# Editing a nanobody against a Chloracidobacterium aldolase

The target was 2-dehydro-3-deoxyphosphogluconate aldolase from Chloracidobacterium. The site combined its N-terminal helix with neighbouring helices, loops and strands, offering hydrophobic patches, charged side chains and exposed backbone. The binder, a 125-residue nanobody, approached it with all three binding loops, CDR1 to CDR3. All structures and binding outcomes here were computed, not measured.

Target sequence: MSADDLLQRFFTRRLIASLRSASAEIAVQSARILIESGIRIIEVPHATPGAMRVIGDIRHQFGDDVAIGIGDAPTIEAVDRAIKANAQFATLAYDNARVVDFCRKRHLLAIPAGATPREVALLAERGASLVRVFPVAAFGGAVYLGHLRRALPNVHLLAAGGINLADVADYFRAGASVVAVGSGLFPSLADGRPDFAALADRARQLLATPIPPLA

Starting nanobody: EVQLVESGGGLVQPGGSLRLSCAASGFPIKFFTMSWVRQAPGKGLEWIGRIVPAGTINYNPSLKSLVTISRDNSKNTLYLQMNSLRAEDTATYYCAKDAPASIGPPGDYDGIDYWGQGTTVTVSS

Predicted complex (target, then binder):
């Protein structure tokens, strides 16, 4: 899938699942369930145990049916390893200029983060197609995102960080172009093991979110 | 598939004006940085300017008074207006598209992943 097709998928599907797993095996199983439920964009956090193997396995199993990227990539080395595992995009926790430049030279879709109007505006002025607002819940959630959208009406925003499933519709109403959900998708059983049936139910709940047309 | 097709070139007299178009297909231009670049006969590439997804436009300082970049997102078309043309503006003019990861300074070709075929402008009496 070309980088152009990938960006278009972000703007048509509008939803990202960010994996939360204690092992590579659980991460791959979780991704399979999400994809079978209809999720088409998955972020594998860099800190996931065996993250590069998880990326590679999902890419092998599903090809271009799903978009797979590394999340919160901290270094050039992490991104380079992700590219070798056939990752299609990288999200960043902030505007890490060295990582952003590396992604540019490798033609890898990078989605760096800003939290404030200045940080978001500077990324947009430098050519960002989509700017991650992270960690959005800590800054005031959908209300805060709405203030950013009013200040920067020409910037497409990816809302990420601390988003509950119940709030996803509010982020879209506030003007988010894309919303990412992590821990809100990943329940545990009483003994701490992953609850895969509940994961599937939560994925279906996420996909049922009413989403207004992209501005 | 990505396609960029420039048009509007041709012969023009010194002091004249010309508007170049770049029709894009296979992607929506509103999400990508788009650039104009030219190459005079026997010379290297010269960056003219760009428009980023959010609408900010950057120009080569030496050409800023002579050119205007605009786009029509509904027609998926990029434009270059050139005024007060001189013989040294004779060149092949290329439309170019950056990759989605292209977050960087103006005047840099490293982000460009697709080029049009170019349209030739000849400024002559």
């Amino acid at each position: 899938m070309s980088a152009d097709d990938l960006l278009q998928r972000f703007f048509t599907r509008r939803l990202i699942a960010s994996l939360r797993s204690a092992s590579a095996e659980i991460a791959v199983q979780s991704a399979r369930i999400l994809i079978e439920s209809g999720i088409r964009i998955i972020e594998v956090p860099h800190a996931t145990p065996g993250a590069m193997r998880v990326i590679g396995d999902i890419r092998h199993q599903f090809g271009d049916d799903v978009a797979i990227g590394i999340g919160d990539a901290p270094t050039i080395e992490a991104v380079d390893r992700a590219i070798k595992a056939n990752a299609q995009f990288a999200t960043l926790a902030y505007d890490n200029a060295r990582v952003v430049d590396f992604c540019r030279k490798r033609h890898l879709l990078a989605i760096p983060a800003g939290a404030t109007p200045r940080e978001v505006a500077l990324l947009a002025e430098r050519g960002a197609s989509l700017v991650r607002v992270f960690p959005v819940a800590a800054f005031g959630g959908a209300v805060y995102l709405g203030h950013l959208r009013r200040a920067l009406p020409n910037v497409h925003l990816l809302a990420a960080g601390g988003i509950n499933l119940a709030d996803v519709a509010d982020y879209f109403r506030a003007g988010a172009s894309v919303v990412a959900v992590g821990s809100g998708l990943f329940p545990s059983l009483a003994d701490g093991r992953p609850d895969f049936a509940a994961l599937a139910d939560r994925a279906r709940q996420l996909l049922a979110t009413p989403i207004p047309p992209l501005a | 598939e990505v396609q960029l097709v420039e048009s509007g070139g041709g012969l023009v007299q010194p002091g004249g004006s010309l508007r170049l178009s770049c029709a894009a297909s296979g992607f929506p231009i509103k999400f990508f940085t788009m650039s104009w670049v030219r190459q005079a006969p026997g010379k290297g590439l010269e960056w003219i300017g760009r428009i980023v997804p959010a609408g900010t436009i950057n120009y080569n300082p030496s050409l800023k008074s002579l050119v205007t970049i605009s786009r029509d997102n509904s027609k998926n078309t990029l434009y270059l207006q050139m005024n007060s043309l001189r013989a040294e503006d004779t060149a092949t003019y290329y439309c170019a598209k950056d990759a989605p990861a292209s977050i960087g300074p103006p005047g840099d070709y490293d982000g460009i992943d697709y080029w049009g075929q170019g349209t030739t402008v000849t400024v002559s009496s």

Residues are numbered sequentially along each chain, without an antibody numbering scheme. Every edit was to the nanobody, and each variant was built on and compared with the working design, the best found up to that point.

Variant 1. Pro53His+Ala101Ile changed a CDR2 proline that rested on target Gly127 and Ser129, and a CDR3 alanine that lay against target Leu108 and Leu109. Predicted binding was much weaker. No reliable pose emerged, so crowding by either larger side chain was only a possible explanation.

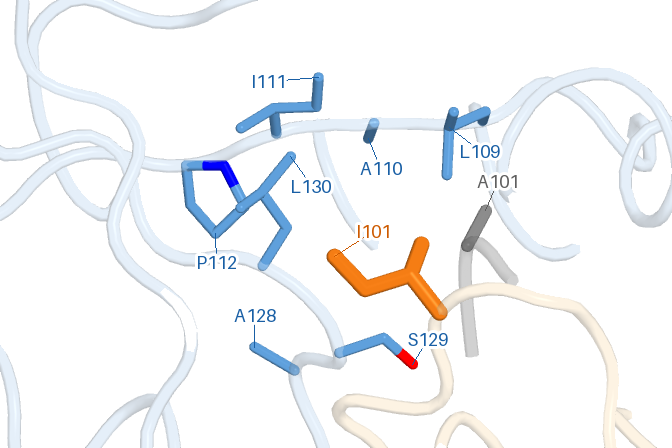
Ala101Ile is shown with the old side chain in gray, the new one in orange and target residues, including Leu109, Ala128 and Leu130, in blue. In every panel, a dashed line is a polar contact in that particular model; the text counts only contacts that most of the models share.

Variant 2. Phe31Trp+Ser102Glu enlarged a CDR1 ring that sat against target Phe11, His156 and Leu214, and replaced a CDR3 serine that grazed target Arg104. The result was weaker predicted binding. The glutamate formed a salt bridge with target Arg104, while the tryptophan kept target Phe11 but traded His156 and Leu214 for Leu7 and Gln8. Binder Pro28 and Pro100 lost contacts on that helix, suggesting that the bigger ring displaced them.

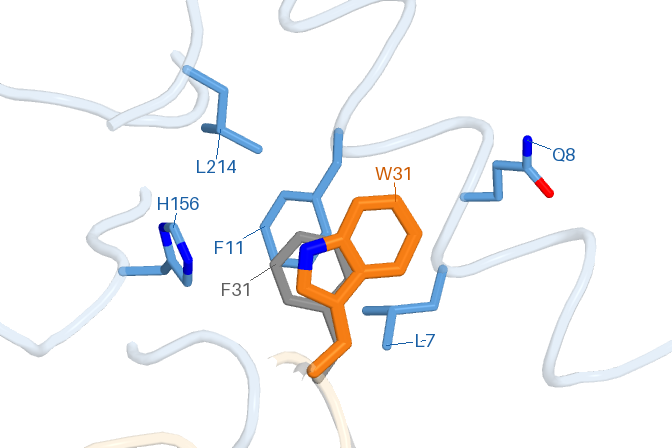
Phe31Trp is shown among target Leu7, Gln8, Phe11, His156 and Leu214.

Variant 3. In Thr33Tyr+Lys97Asn, the original CDR1 threonine had only brushed target Gly127, whereas the CDR3 lysine had made a salt bridge with target Asp4. Predicted binding weakened sharply, and the complex could not be modelled with confidence. Either the lost charge pair or the bulky tyrosine might have been responsible.

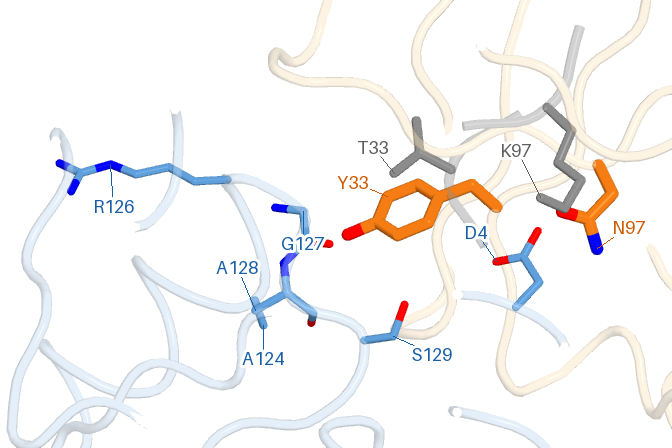
Thr33Tyr+Lys97Asn appears with target Asp4, Gly127 and nearby residues.

Variant 4. Gly104Tyr+Tyr114Asn altered two CDR3 residues: a glycine whose backbone hydrogen-bonded to that of target Arg126, and a tyrosine without a lasting target contact. This variant was predicted to bind much more weakly. The new tyrosine leaned on target Arg104, but the backbone bond was gone, as were contacts from binder Ala99 and Asp110 to target His107. Glycine probably allowed a loop shape that tyrosine disfavored.

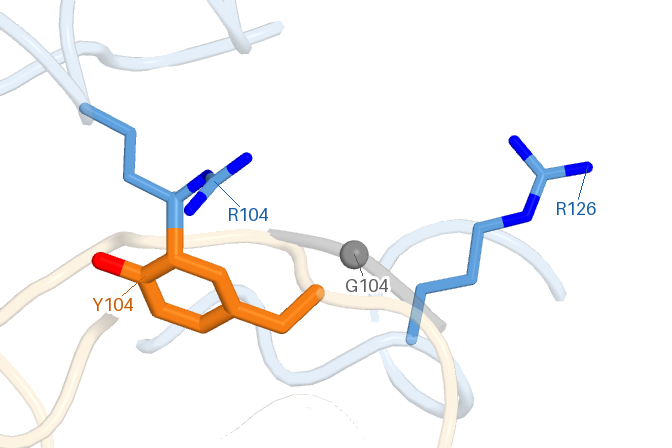
Gly104Tyr is drawn beside target Arg104 and Arg126.

Variant 5. Gly104Pro+Asp108Asn replaced the same glycine and a CDR3 aspartate that formed a salt bridge with target Arg104. Predicted binding was far weaker. Proline, which restricts the backbone and lacks an amide hydrogen, made no bond to target Arg126, and asparagine offered target Arg104 only a hydrogen bond. Contacts with target His107 and Pro112 also disappeared, consistent with a distorted CDR3.

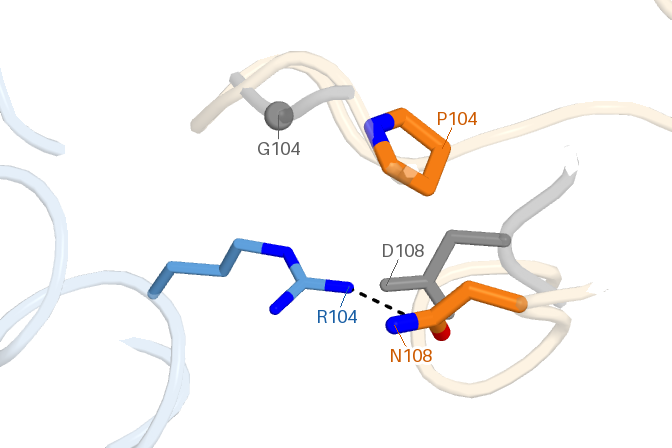
Gly104Pro+Asp108Asn is shown near target Arg104, with the old binder laid onto the new pose.

Variant 6. Val52His+Asp108Glu exchanged a CDR2 valine lying on target Gly127 and lengthened the acidic partner of target Arg104. Computed binding became much weaker. Without a dependable pose, contacts could not explain why, although histidine may have fitted poorly so close to the target's backbone.

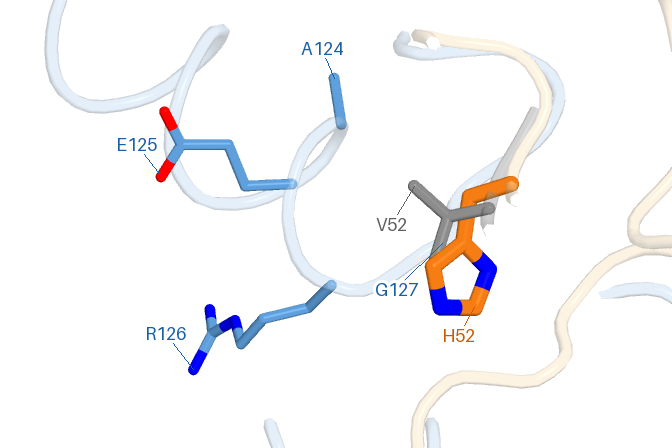
Val52His appears alongside target Ala124, Glu125, Arg126 and Gly127.

Variant 7. Pro100Met+Ile103Asp changed a CDR3 proline that touched target Ala3, Leu7 and Leu109, and an isoleucine nestled among target Val100, Pro112, Arg126 and Ala128. The pair greatly weakened predicted binding and left the nanobody's placement uncertain. Putting a charge into a largely hydrophobic pocket was a plausible cost, as was losing proline's rigidity.

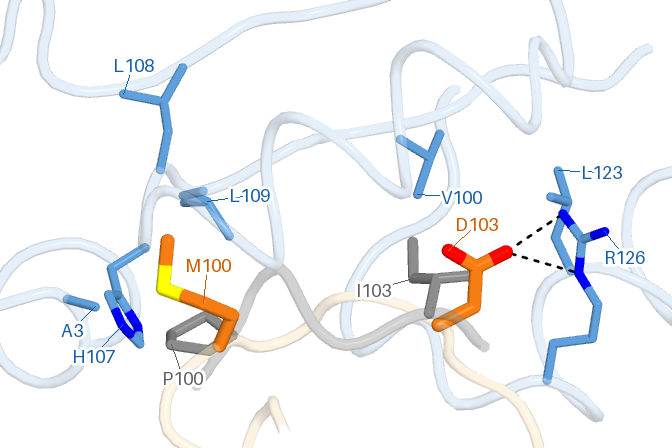
Pro100Met+Ile103Asp is shown with target residues including Ala3, Val100, Leu109 and Arg126.

Variant 8. Lys30Arg+Ala54Ser involved a CDR1 lysine with no consistent partner and a CDR2 alanine that skimmed target Ala124, Asn154 and Val155. Predicted binding was stronger, and both edits entered the working design. The arginine hydrogen-bonded to the backbone of target Ala215, and the serine to that of target Ala124. These conservative changes apparently brought donors within reach of exposed backbone, though their contributions could not be separated.

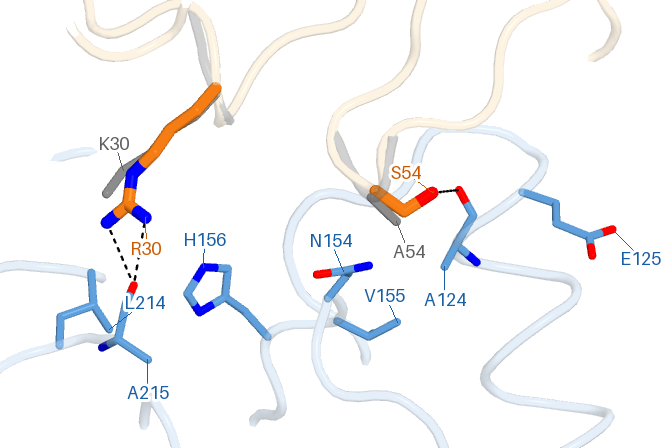
Lys30Arg+Ala54Ser is drawn with target residues including Ala124, Asn154 and Ala215.

Variant 9. Arg30Gly+Ser102Met removed the arginine bonded to target Ala215 and the serine that, in the working design, hydrogen-bonded to target Arg104. Much weaker predicted binding followed. Glycine made no stable contact, methionine merely rested against target Arg104, and binder Phe31 lost touch with target His156. The added hydrophobic surface seemingly could not replace the polar interactions.

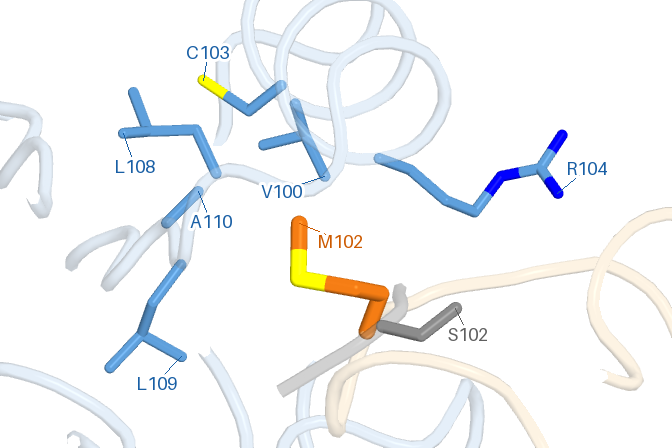
Ser102Met is shown near target Val100, Cys103, Arg104 and Leu108 to Ala110.

Variant 10. Gly26Arg+Ala101Asn changed a CDR1 glycine without a regular target contact and the CDR3 alanine lying on target Leu109. Predicted binding was much stronger, and both edits were carried forward. The asparagine settled against target Leu109, Ala128 and Leu130, hydrogen-bonding to the backbone of target Ala110, Ser129 and Leu130 and to the Ser129 side chain. Binder Asp98 also gained a salt bridge with target Arg104, and binder Ile103 reached target Leu123. An amide can both donate and accept hydrogen bonds, which suits a backbone-lined pocket. Since the arginine remained unengaged, asparagine was the likelier cause, although it was not tested alone.

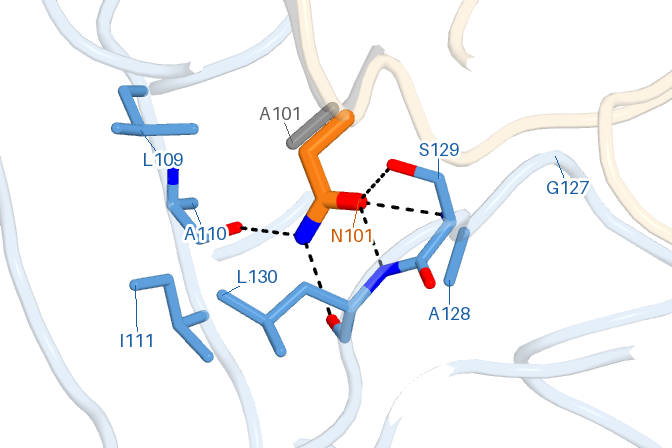
Ala101Asn is shown among target Leu109 to Ile111 and Gly127 to Leu130.

Variant 11. Ile103Asp+Asp110Leu replaced the pocket-filling isoleucine and a CDR3 aspartate that lay near target Asp101, paired with target Lys105 and bonded through its backbone to target His107. Binding was predicted to be far weaker. The new aspartate formed a salt bridge with target Arg126 but gave up the hydrophobic contacts and approached the like charge of target Asp95. Leucine scarcely reached target Arg104. The new charge pair probably fell short of repaying these losses.

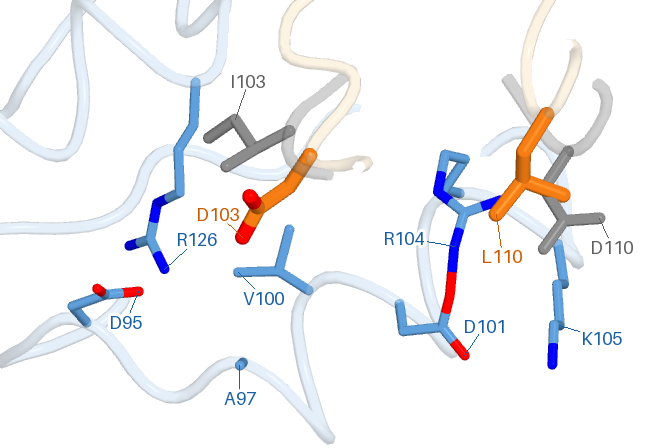
Ile103Asp+Asp110Leu appears with target residues including Asp95, Val100, Lys105 and Arg126.

Variant 12. Asn101Thr+Ile103Leu shortened the residue bonded to target Ala110, Ser129 and Leu130 and reshaped the side chain in the hydrophobic pocket. Predicted binding weakened. Threonine bonded to the backbone of target Leu108 and Ala110 but no longer reached Ser129 or Leu130, while leucine lost target Pro112 and Leu123. Length and branching therefore seemed to matter even when polarity was similar.

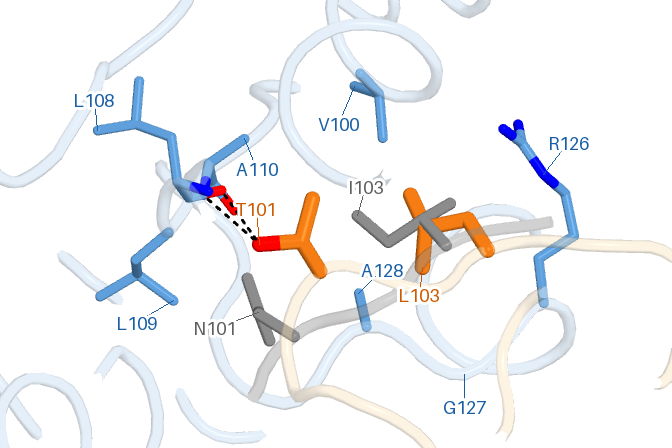
Asn101Thr+Ile103Leu is drawn with target Val100, Leu108 to Ala110 and Arg126 to Ala128.

Variant 13. Ser54Ala+Asn101Thr combined the same asparagine edit with reversal of the serine that bonded to target Ala124 and touched Asn154. The prediction was for weaker binding. Alanine lay against target Val155 and threonine against target His107, Leu108 and Leu109, neither forming a hydrogen bond there. Losing those bonds likely outweighed new contacts with target Glu125.

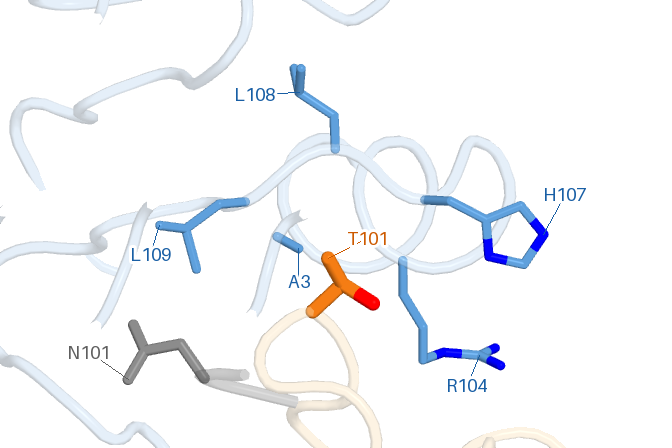
Asn101Thr is shown near target His107, Leu108 and Leu109, with the old binder superimposed on the new pose.

Variant 14. Phe31Ser+Arg50Trp removed the ring that met target Phe11, His156 and Leu214, along with a CDR2 positive charge close to target Arg104. Modelled binding came out weaker. Both new residues made only marginal contact, and binder Arg30 lost its bond to target Ala215. Any relief from charge repulsion was apparently too small to offset the lost aromatic packing.

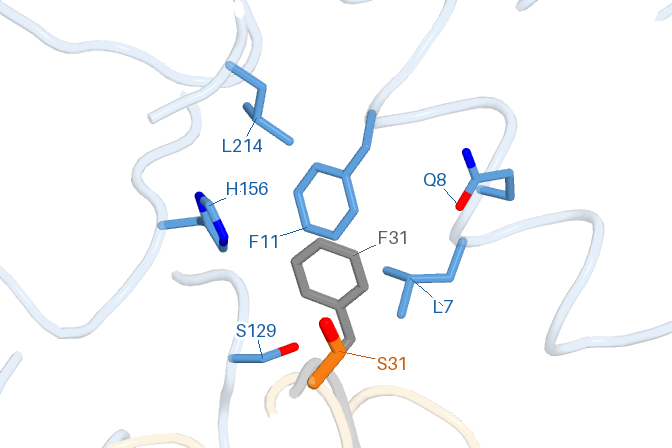
Phe31Ser appears with target residues including Phe11, Ser129, His156 and Leu214.

Variant 15. Ser54Ala+Ser102Phe replaced the serines that hydrogen-bonded to target Ala124 and Arg104, respectively. Predicted binding was weaker than for the working design. Alanine still touched target Asn154 and phenylalanine lay on target Arg104, but the hydrogen bonds vanished, as did the salt bridge from binder Asp98. These sites appeared to prefer small polar partners.

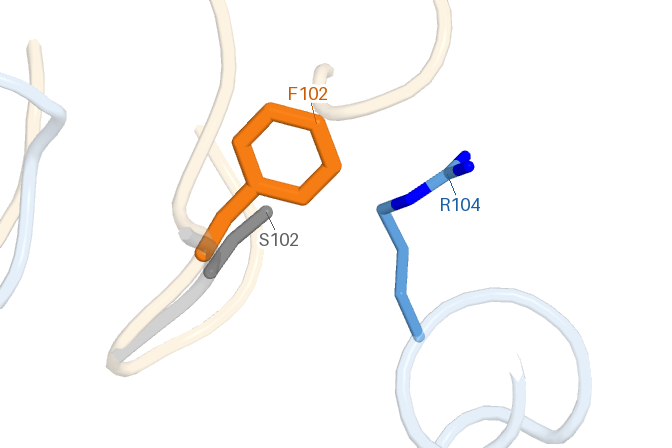
Ser102Phe is shown beside target Arg104.

The best design overall was variant 10, which carried Gly26Arg+Lys30Arg+Ala54Ser+Ala101Asn. Its predicted binding was much stronger than the starting nanobody's, and its interface was modelled with confidence.

Final nanobody: EVQLVESGGGLVQPGGSLRLSCAASRFPIRFFTMSWVRQAPGKGLEWIGRIVPSGTINYNPSLKSLVTISRDNSKNTLYLQMNSLRAEDTATYYCAKDAPNSIGPPGDYDGIDYWGQGTTVTVSS

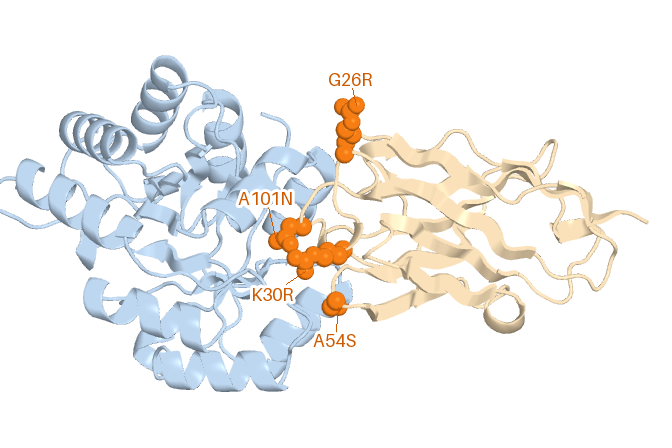
The final complex is shown with the target in pale blue, the binder in pale orange and side chains that differ from the start as orange spheres.

Because the edits came in pairs, preferences at single positions remained inferences. The predictions favored a binder that hydrogen-bonded to the target's exposed backbone, using an amide at binder position 101, a small hydroxyl at 54, arginine at 30 and the main chain of glycine at 104. They also favored closely fitted hydrophobic groups: binder Phe31 against target Phe11, His156 and Leu214, and binder Ile103 among target Val100, Pro112 and Leu123. Around these, binder Asp98, Ser102, Asp108 and Asp110 complemented the positive target Arg104 and Lys105, while binder Lys97 paired with target Asp4.

The predictions disfavored variants that added bulk at binder positions 31, 33, 52, 53, 102 or 104, removed the ring at 31, shortened the amide at 101 to threonine, or put leucine or a negative charge at 103. They rewarded new hydrogen bonds to the target's backbone when the existing packing was preserved.